The target is the acyl carrier protein from Cryobacterium.

Target sequence: MNEQDARAAVHAAIGQVAPDVDTEDLVETSRLRQDLELDSLDFLRLIETISQATGVDVPERDYTQVSTVKGLVEYVAAHG

Starting nanobody, numbered sequentially along its chain: QVQLQESGGGLVQAGGSLRLSCVASGRTLGNKLMVWFRQAPGKERKFVAAIQRGGTLYAESVKGRFTISRDNAKNTVHLQMNSLKPEDTAVYYCHSFRSRTLPDYWGKGTQVTVSS

Predicted structure:
Amino acid sequence: MNEQDARAAVHAAIGQVAPDVDTEDLVETSRLRQDLELDSLDFLRLIETISQATGVDVPERDYTQVSTVKGLVEYVAAHG
Amino acid sequence: QVQLQESGGGLVQAGGSLRLSCVASGRTLGNKLMVWFRQAPGKERKFVAAIQRGGTLYAESVKGRFTISRDNAKNTVHLQMNSLKPEDTAVYYCHSFRSRTLPDYWGKGTQVTVSS
């Protein structure tokens, strides 16, 4: 899928998992756990939410590639 | 050192049930995040179920069929697998996250084979 659609899906998923996050103000280099303060279960919930919304699965070995908002958007765009 | 040992795998017919166990040694798991992953032949290791204090999470493909639970007195996490399908055939791994975001502890895995 194109990058704009991937970003929209990722931002929507972040909003569902962490409703206190203002996705309009997200910095793409934001780290999901350190900067958005998602715990490990929130991270897994985010990955599952994206899988359901886009059909893109992130296998465990790729978790390190998706530690930032940008990384997650690029992953979804490349595999969606 | 923390060691995780999975057991309870085996061969079962489709529609059957298995109960996996993951016993930790070396350190008490407490209410920390424990996760089951699985790896089908030729596939990447993927999330199945997670448990921590205050909640559980399931992959959509197993929701309603699998139940994760914890017995802190025995330092053990279980995965009850019902209504098994051939697609559930995989090596199942128990995983314990450390305080950082990266996975640190893995078990050796237990083979589950579901025949049609």

All structures and binding effects described here came from computed predictions rather than measurements.

In our computational screen, R98E in the binder's CDR3 was predicted to strengthen binding. Neither side chain held a steady contact with the target, so contacts did not explain the gain. Reversing the charge may have altered the loop's shape or its longer-range electrostatics. This design became the baseline.

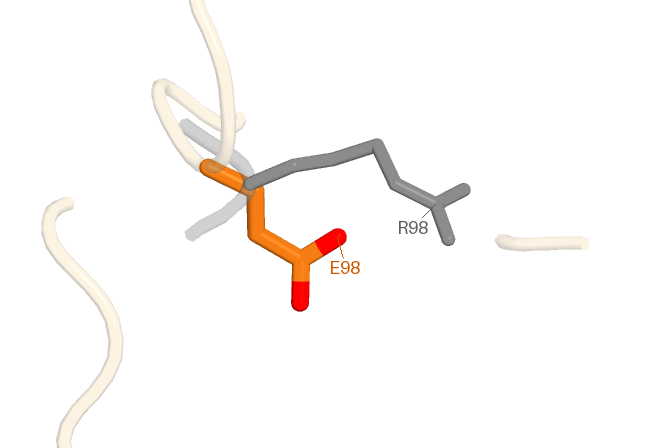
R98E is shown with no target residue near enough to draw; close-ups use gray for the old side chain, orange for the new and blue for target residues. Dashes in these pictures mark polar contacts in a single prediction; the text follows the consensus of the predictions, so the two can differ.

The L102I variant, also altered in CDR3, was expected to bind about as well as the baseline. Neither isomer made lasting contact with the target, so moving the side chain's branch point had little to act on. L102 was kept.

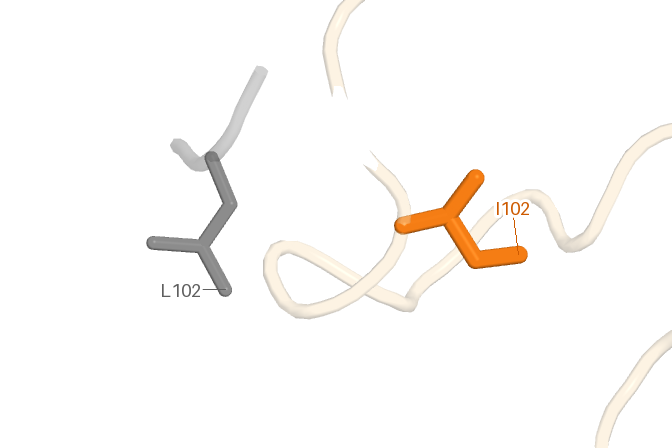
L102I, with the old binder overlaid on the new pose and no target residue within drawing range.

The binder bearing L33Q, L57V and F97S, one substitution in each CDR, was predicted to engage the target far less tightly than the baseline. Binder L33 had rested on target S40, binder L57 had lain against target L41, L44 and R45, and binder F97 had grazed S40. The variant could not be placed reliably on the target. Making two hydrophobic side chains polar while shortening another probably removed too much nonpolar surface, though no single substitution could be blamed. The design was dropped.

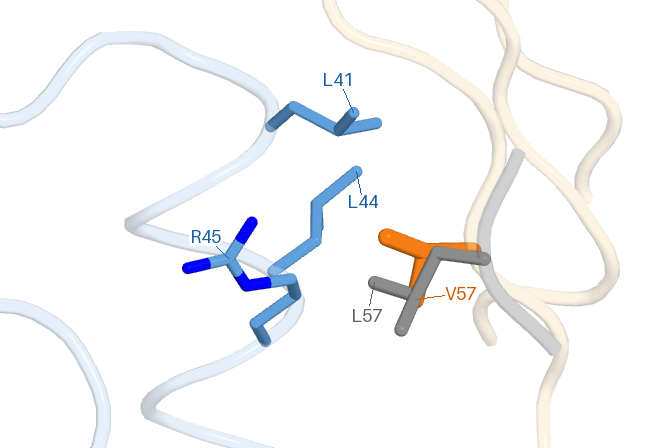
L57V beside target L41, L44 and R45.

In the screen, the combination of N31L in CDR1, Q52N in CDR2, and R100G and D104N in CDR3 was predicted to weaken binding. Binder Q52 had hydrogen-bonded to target D39 and leaned on L41, whereas the shorter asparagine lost that bond and only brushed L41. Binder positions 31 and 104 had no steady contact before or after, and G100 gained just a faint one with target R33. The reduced reach at position 52 was a plausible cause, but it was not tested alone. The baseline stood.

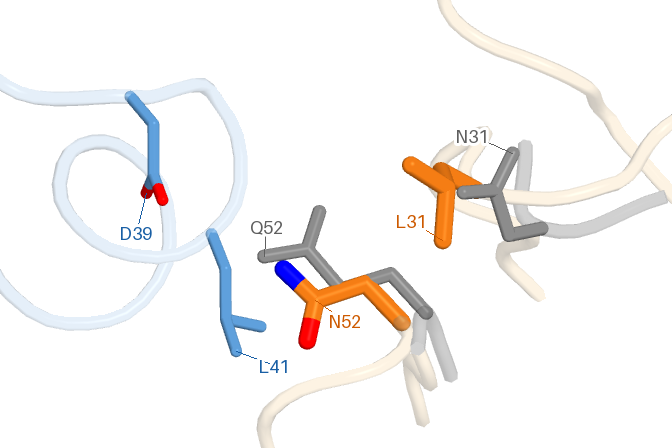
Q52N and N31L, with target D39 and L41.

The L57I variant was predicted to bind less avidly than the baseline. In CDR2, isoleucine met the same target residues as leucine had, L41, L44 and R45, so the contacts gave no clear reason for the loss. Isoleucine branches closer to the backbone and may have fitted less comfortably among this design's neighboring side chains. Leucine was retained.

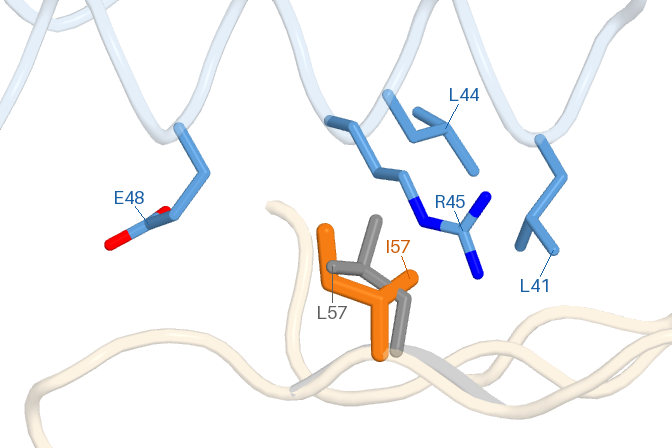
L57I alongside target L41, L44, R45 and E48.

The binder carrying L33Y, R100S and D104G was expected to engage the target much less tightly than the baseline, and its position on the target became uncertain. Of the replaced residues, only binder L33 had held a steady contact, with target S40. A tyrosine ring may have been too bulky there, although the two CDR3 substitutions could also have loosened their loop. None was carried forward.

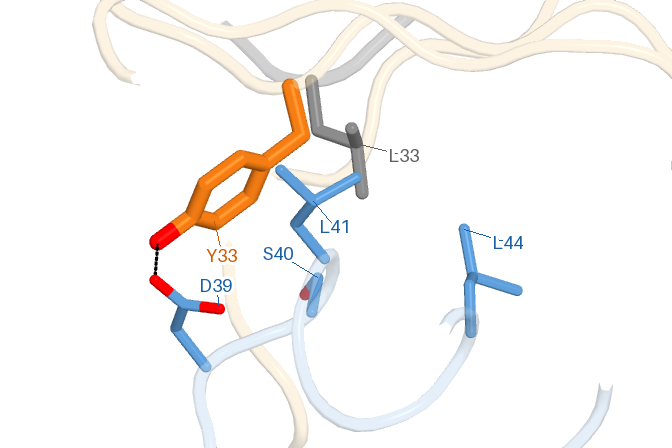
L33Y with target D39, S40, L41 and L44.

A design combining A50N, Q52N, L57D and A59H, all in CDR2, was predicted to weaken binding severely. No dependable model of the complex emerged. Previously, binder A50 and L57 had faced target L41 and L44, binder Q52 had bonded to target D39, and binder A59 had skimmed target E48. Burying an amide and a carboxylate against leucines would cost them their hydration without supplying polar partners, which may explain much of the loss. The baseline was unchanged.

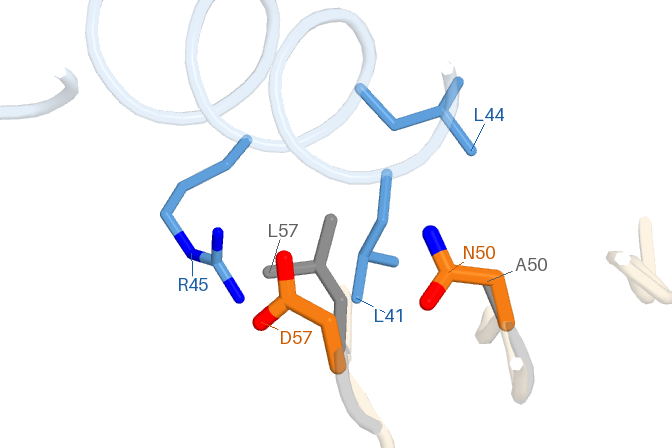
L57D and A50N, with the variant overlaid on the earlier pose beside target L41, L44 and R45.

The R100K variant was expected to bind about as well as the baseline. The substitution preserved a long, positively charged side chain in CDR3, and neither version settled against the target. Arginine stayed in place.

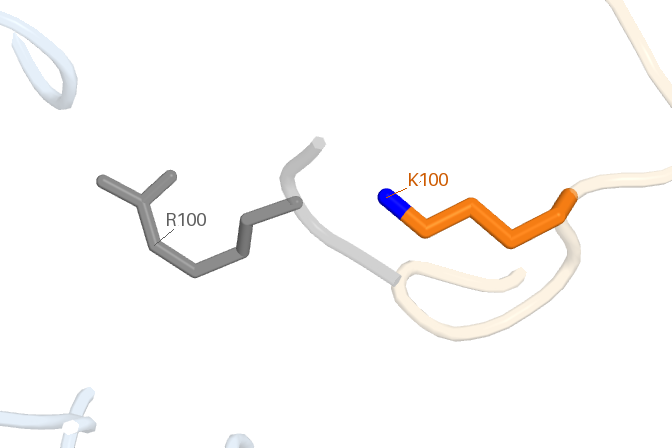
R100K, with the old binder overlaid on the new pose and no target residue close enough to show.

The binder bearing L33F, Q52I, G55D and D104T was predicted to engage the target far less tightly than the baseline, with no trustworthy binding pose. Phenylalanine added bulk where binder L33 had met target S40, and isoleucine could not supply the hydrogen bond from binder Q52 to target D39. Aspartate introduced a charge where binder G55 had lightly contacted target L41, while position 104 had lacked a steady partner. Any of these could have contributed, and all were discarded.

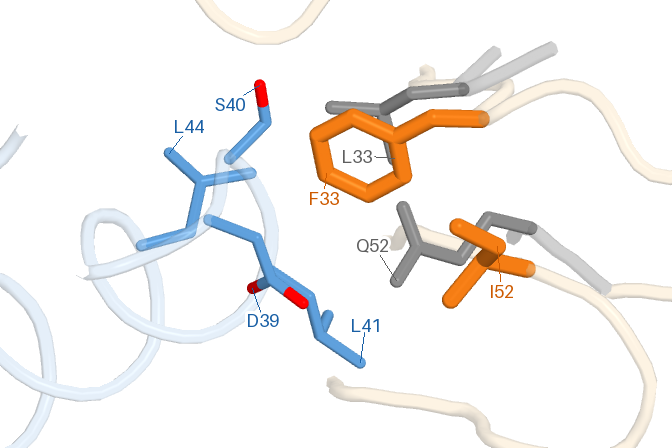
L33F and Q52I near target D39, S40, L41 and L44.

In the computational screen, K32R together with R100K was predicted to leave binding essentially unchanged. Binder position 32, in CDR1, stayed out of steady contact, and K100 merely grazed target R33. Both exchanges conserved charge and added little to the interface, so the baseline was kept.

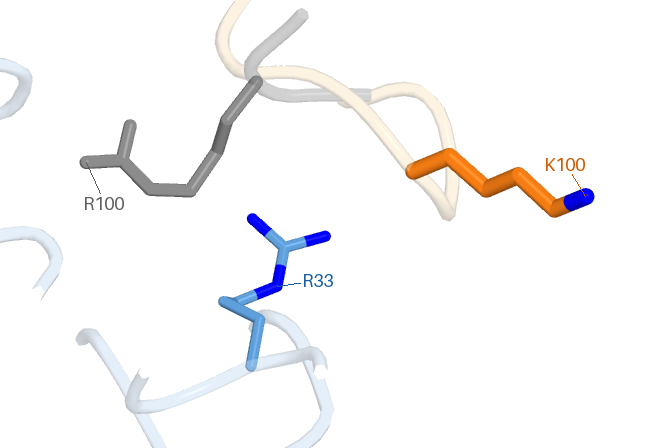
R100K and target R33, with the old binder overlaid on the new pose.

The variant combining L57I, A59P and F97L was predicted to bind more avidly than the baseline. Where binder F97 had only brushed target S40, L97 settled against target L44 and Y63. Binder I57 kept the contacts with target L41, L44 and R45, and P59 touched target E48 as lightly as alanine had.

Because L57I alone had been unfavorable, the gain probably came from its companions or from the combination. A flexible leucine may have reached a hydrophobic surface that the flat phenylalanine ring could not, and proline may have steadied the backbone. All three substitutions entered the baseline.

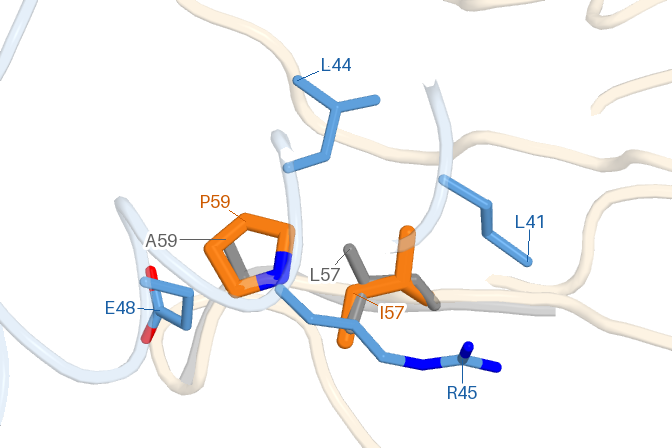
L57I and A59P with target L41, L44, R45 and E48.

The binder bearing A50L was predicted to engage the target much less tightly than the baseline, and it could no longer be positioned with confidence. Binder A50 had sat just within reach of target L41 and L44. Leucine matched their chemistry but probably needed more room than was available, showing that a light contact need not mark a cavity to fill. Alanine was retained.

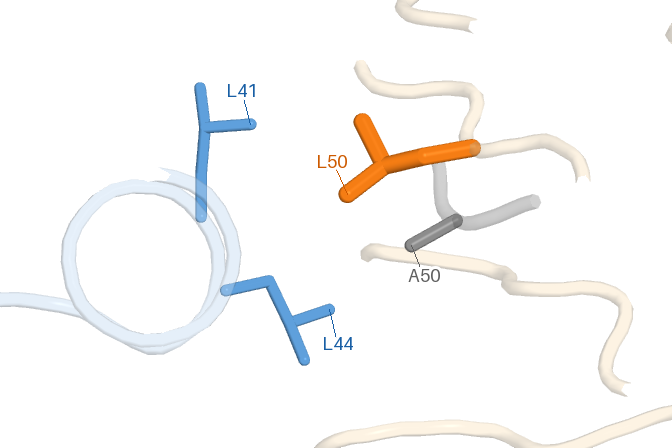
A50L beside target L41 and L44.

In our screen, L33I was predicted to strengthen binding. Leucine at this CDR1 position had contacted target S40, and isoleucine kept that contact while also reaching target L41. As the only substitution, it could take the credit. Its different branching apparently brought nonpolar surface against the target leucine without adding volume, unlike the aromatic residues tried there in combination. It joined the baseline.

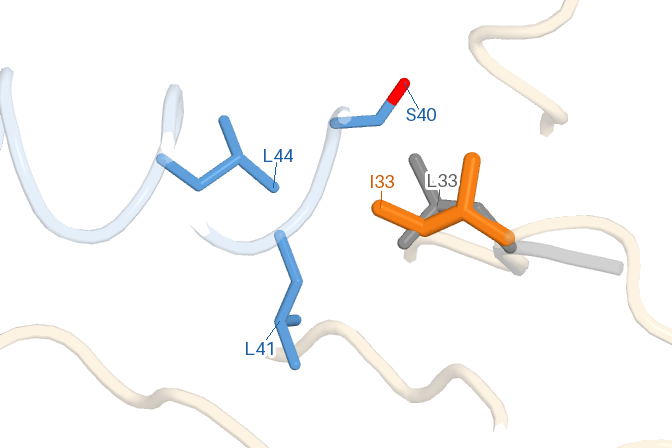
L33I with target S40, L41 and L44.

The variant with V35L, A50S, P59L and L97G was expected to bind far less avidly than the baseline, and it yielded no reliable pose. Binder V35 and L97 had both pressed on target L44, with L97 also meeting Y63. Glycine removed that side chain entirely, while leucine at position 35 may have crowded the same area. Binder positions 50 and 59 had made only light contacts. Disrupted packing around target L44 was a reasonable explanation, though the effects could not be separated. The design was set aside.

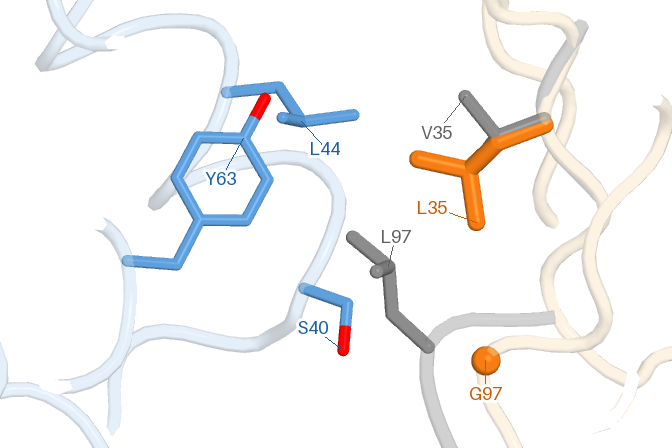
L97G and V35L, with the variant overlaid on the earlier pose near target S40, L44 and Y63.

The binder bearing G55P, I57V, R100Y and T101V was predicted to engage the target more tightly than the baseline. Binder R100 had lacked a steady partner, but Y100 lay against target L32, R33, F43 and S67 and hydrogen-bonded to the backbone of target R33 and L38. Binder V101 gained contact with target T64. Elsewhere in CDR3, E98 formed a backbone-mediated hydrogen bond with target R33, and L102 reached target E60. In CDR2, P55 and V57 kept their predecessors' contacts.

Tyrosine seemed well suited to this site, offering a ring for the nonpolar surface and a hydroxyl for polar groups, without putting a positive charge near target R33. It was the likeliest contributor, but was not isolated. Valine at position 57 had also appeared in a much poorer design, a reminder that substitutions depend on their company. All four were carried forward.

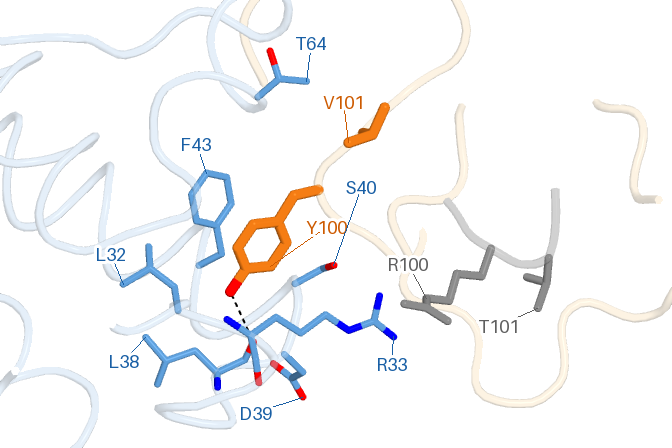
R100Y and T101V, with the old binder overlaid on the new pose, among target L32, R33, L38, D39, S40, F43 and T64.

In the screen, L97Y with E98W was predicted to weaken binding greatly. Binder L97 had by now contacted target S40 and L44 and made a backbone hydrogen bond with S40, whereas Y97 rested only on target Y63. Binder W98 lost the bond that E98 had made with target R33 and just skimmed S40. The salt bridge from binder R45 to target E60 also disappeared, as did the contact of binder V101 with target T64. The adjacent large rings probably displaced the loop and disturbed the interface beyond it. Neither was kept.

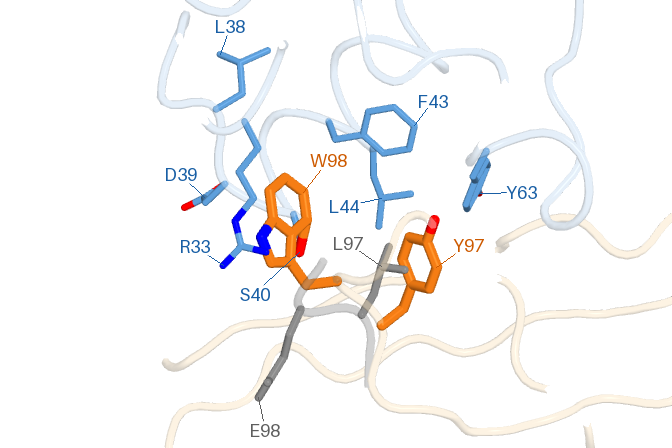
L97Y and E98W with target R33, L38, D39, S40, F43, L44 and Y63.

The N31T variant was expected to bind about as well as the baseline. One small polar residue replaced another at a CDR1 position with no steady target contact in either form. N31 remained.

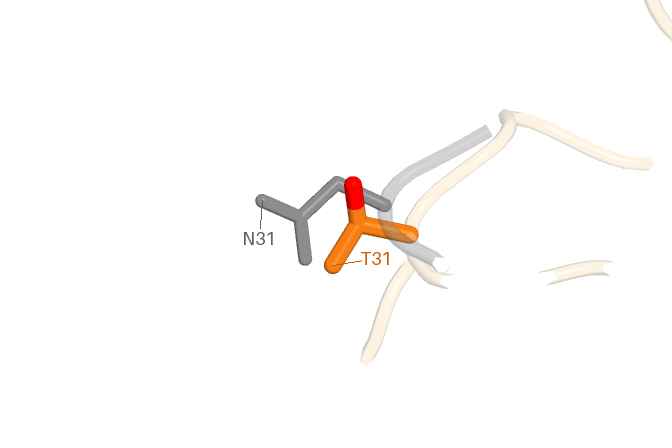
N31T, with no target residue near enough to draw.

The binder bearing L102I and P103K was predicted to engage the target more tightly than the baseline. Binder L102 had contacted target E60 and Y63, while I102 retained only E60, and position 103 had no steady contact either way. The contacts therefore did not account for the gain. Replacing proline may have relaxed CDR3, or lysine may have been weakly attracted to the acidic target. L102I had earlier been neutral, but at that stage the position lay outside the interface, so its share remained unknown. Both substitutions were kept.

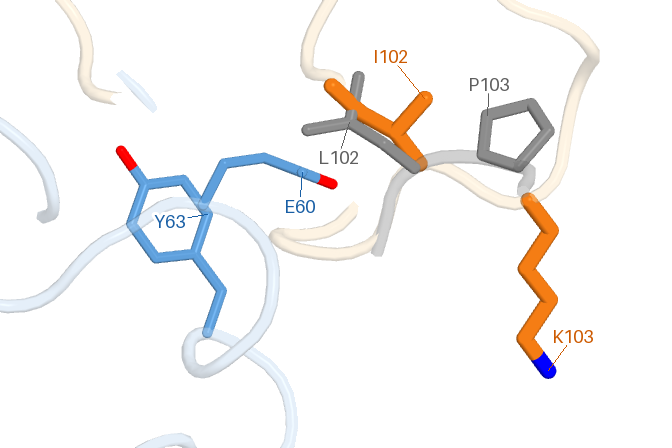
L102I and P103K beside target E60 and Y63.

That design was the best overall, with a confidently modelled interface and far stronger predicted binding than the starting nanobody. Relative to the start, it carried L33I, G55P, L57V, A59P, F97L, R98E, R100Y, T101V, L102I and P103K.

Final sequence: QVQLQESGGGLVQAGGSLRLSCVASGRTLGNKIMVWFRQAPGKERKFVAAIQRGPTVYPESVKGRFTISRDNAKNTVHLQMNSLKPEDTAVYYCHSLESYVIKDYWGKGTQVTVSS

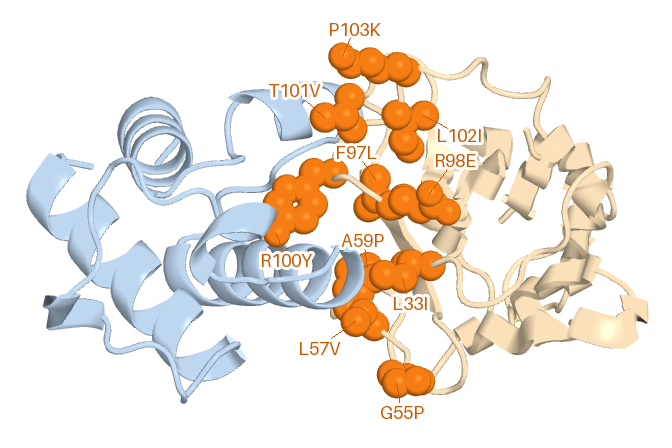
The whole final complex, with the target in pale blue, the binder in pale orange and the side chains that differ from the start as orange spheres.

Taken together, the predictions favored compact aliphatic side chains against the target's helical surface at S40, L41 and L44. Binder I33, V35, V57 and L97 supplied them, with a small alanine beside them at position 50. The best aliphatic residue at position 57 appeared to depend on its neighbors. At binder position 100, the favored designs had a tyrosine that combined packing near target L32 and F43 with hydrogen bonds to the target backbone. Binder E98 bonded to target R33, and the branched V101 and I102 met target T64 and E60.

The framework, which was never varied, carried the rest of the modelled interface. Binder F47 lay on target L44 and I47, binder F37 on target E60 and Y63, and binder W106 on target E60. Binder E44, R45 and K46 formed salt bridges with target R61, E60 and D57, respectively.

The predictions argued most directly against enlarging binder position 50 to leucine. With less certainty, since these substitutions came in groups, they also disfavored aromatic rings at position 33 or at 97 and 98 together, replacing Q52, removing the side chain at 97, and putting polar or charged residues against target L41 and L44. Conservative exchanges at positions without steady target contact made little predicted difference.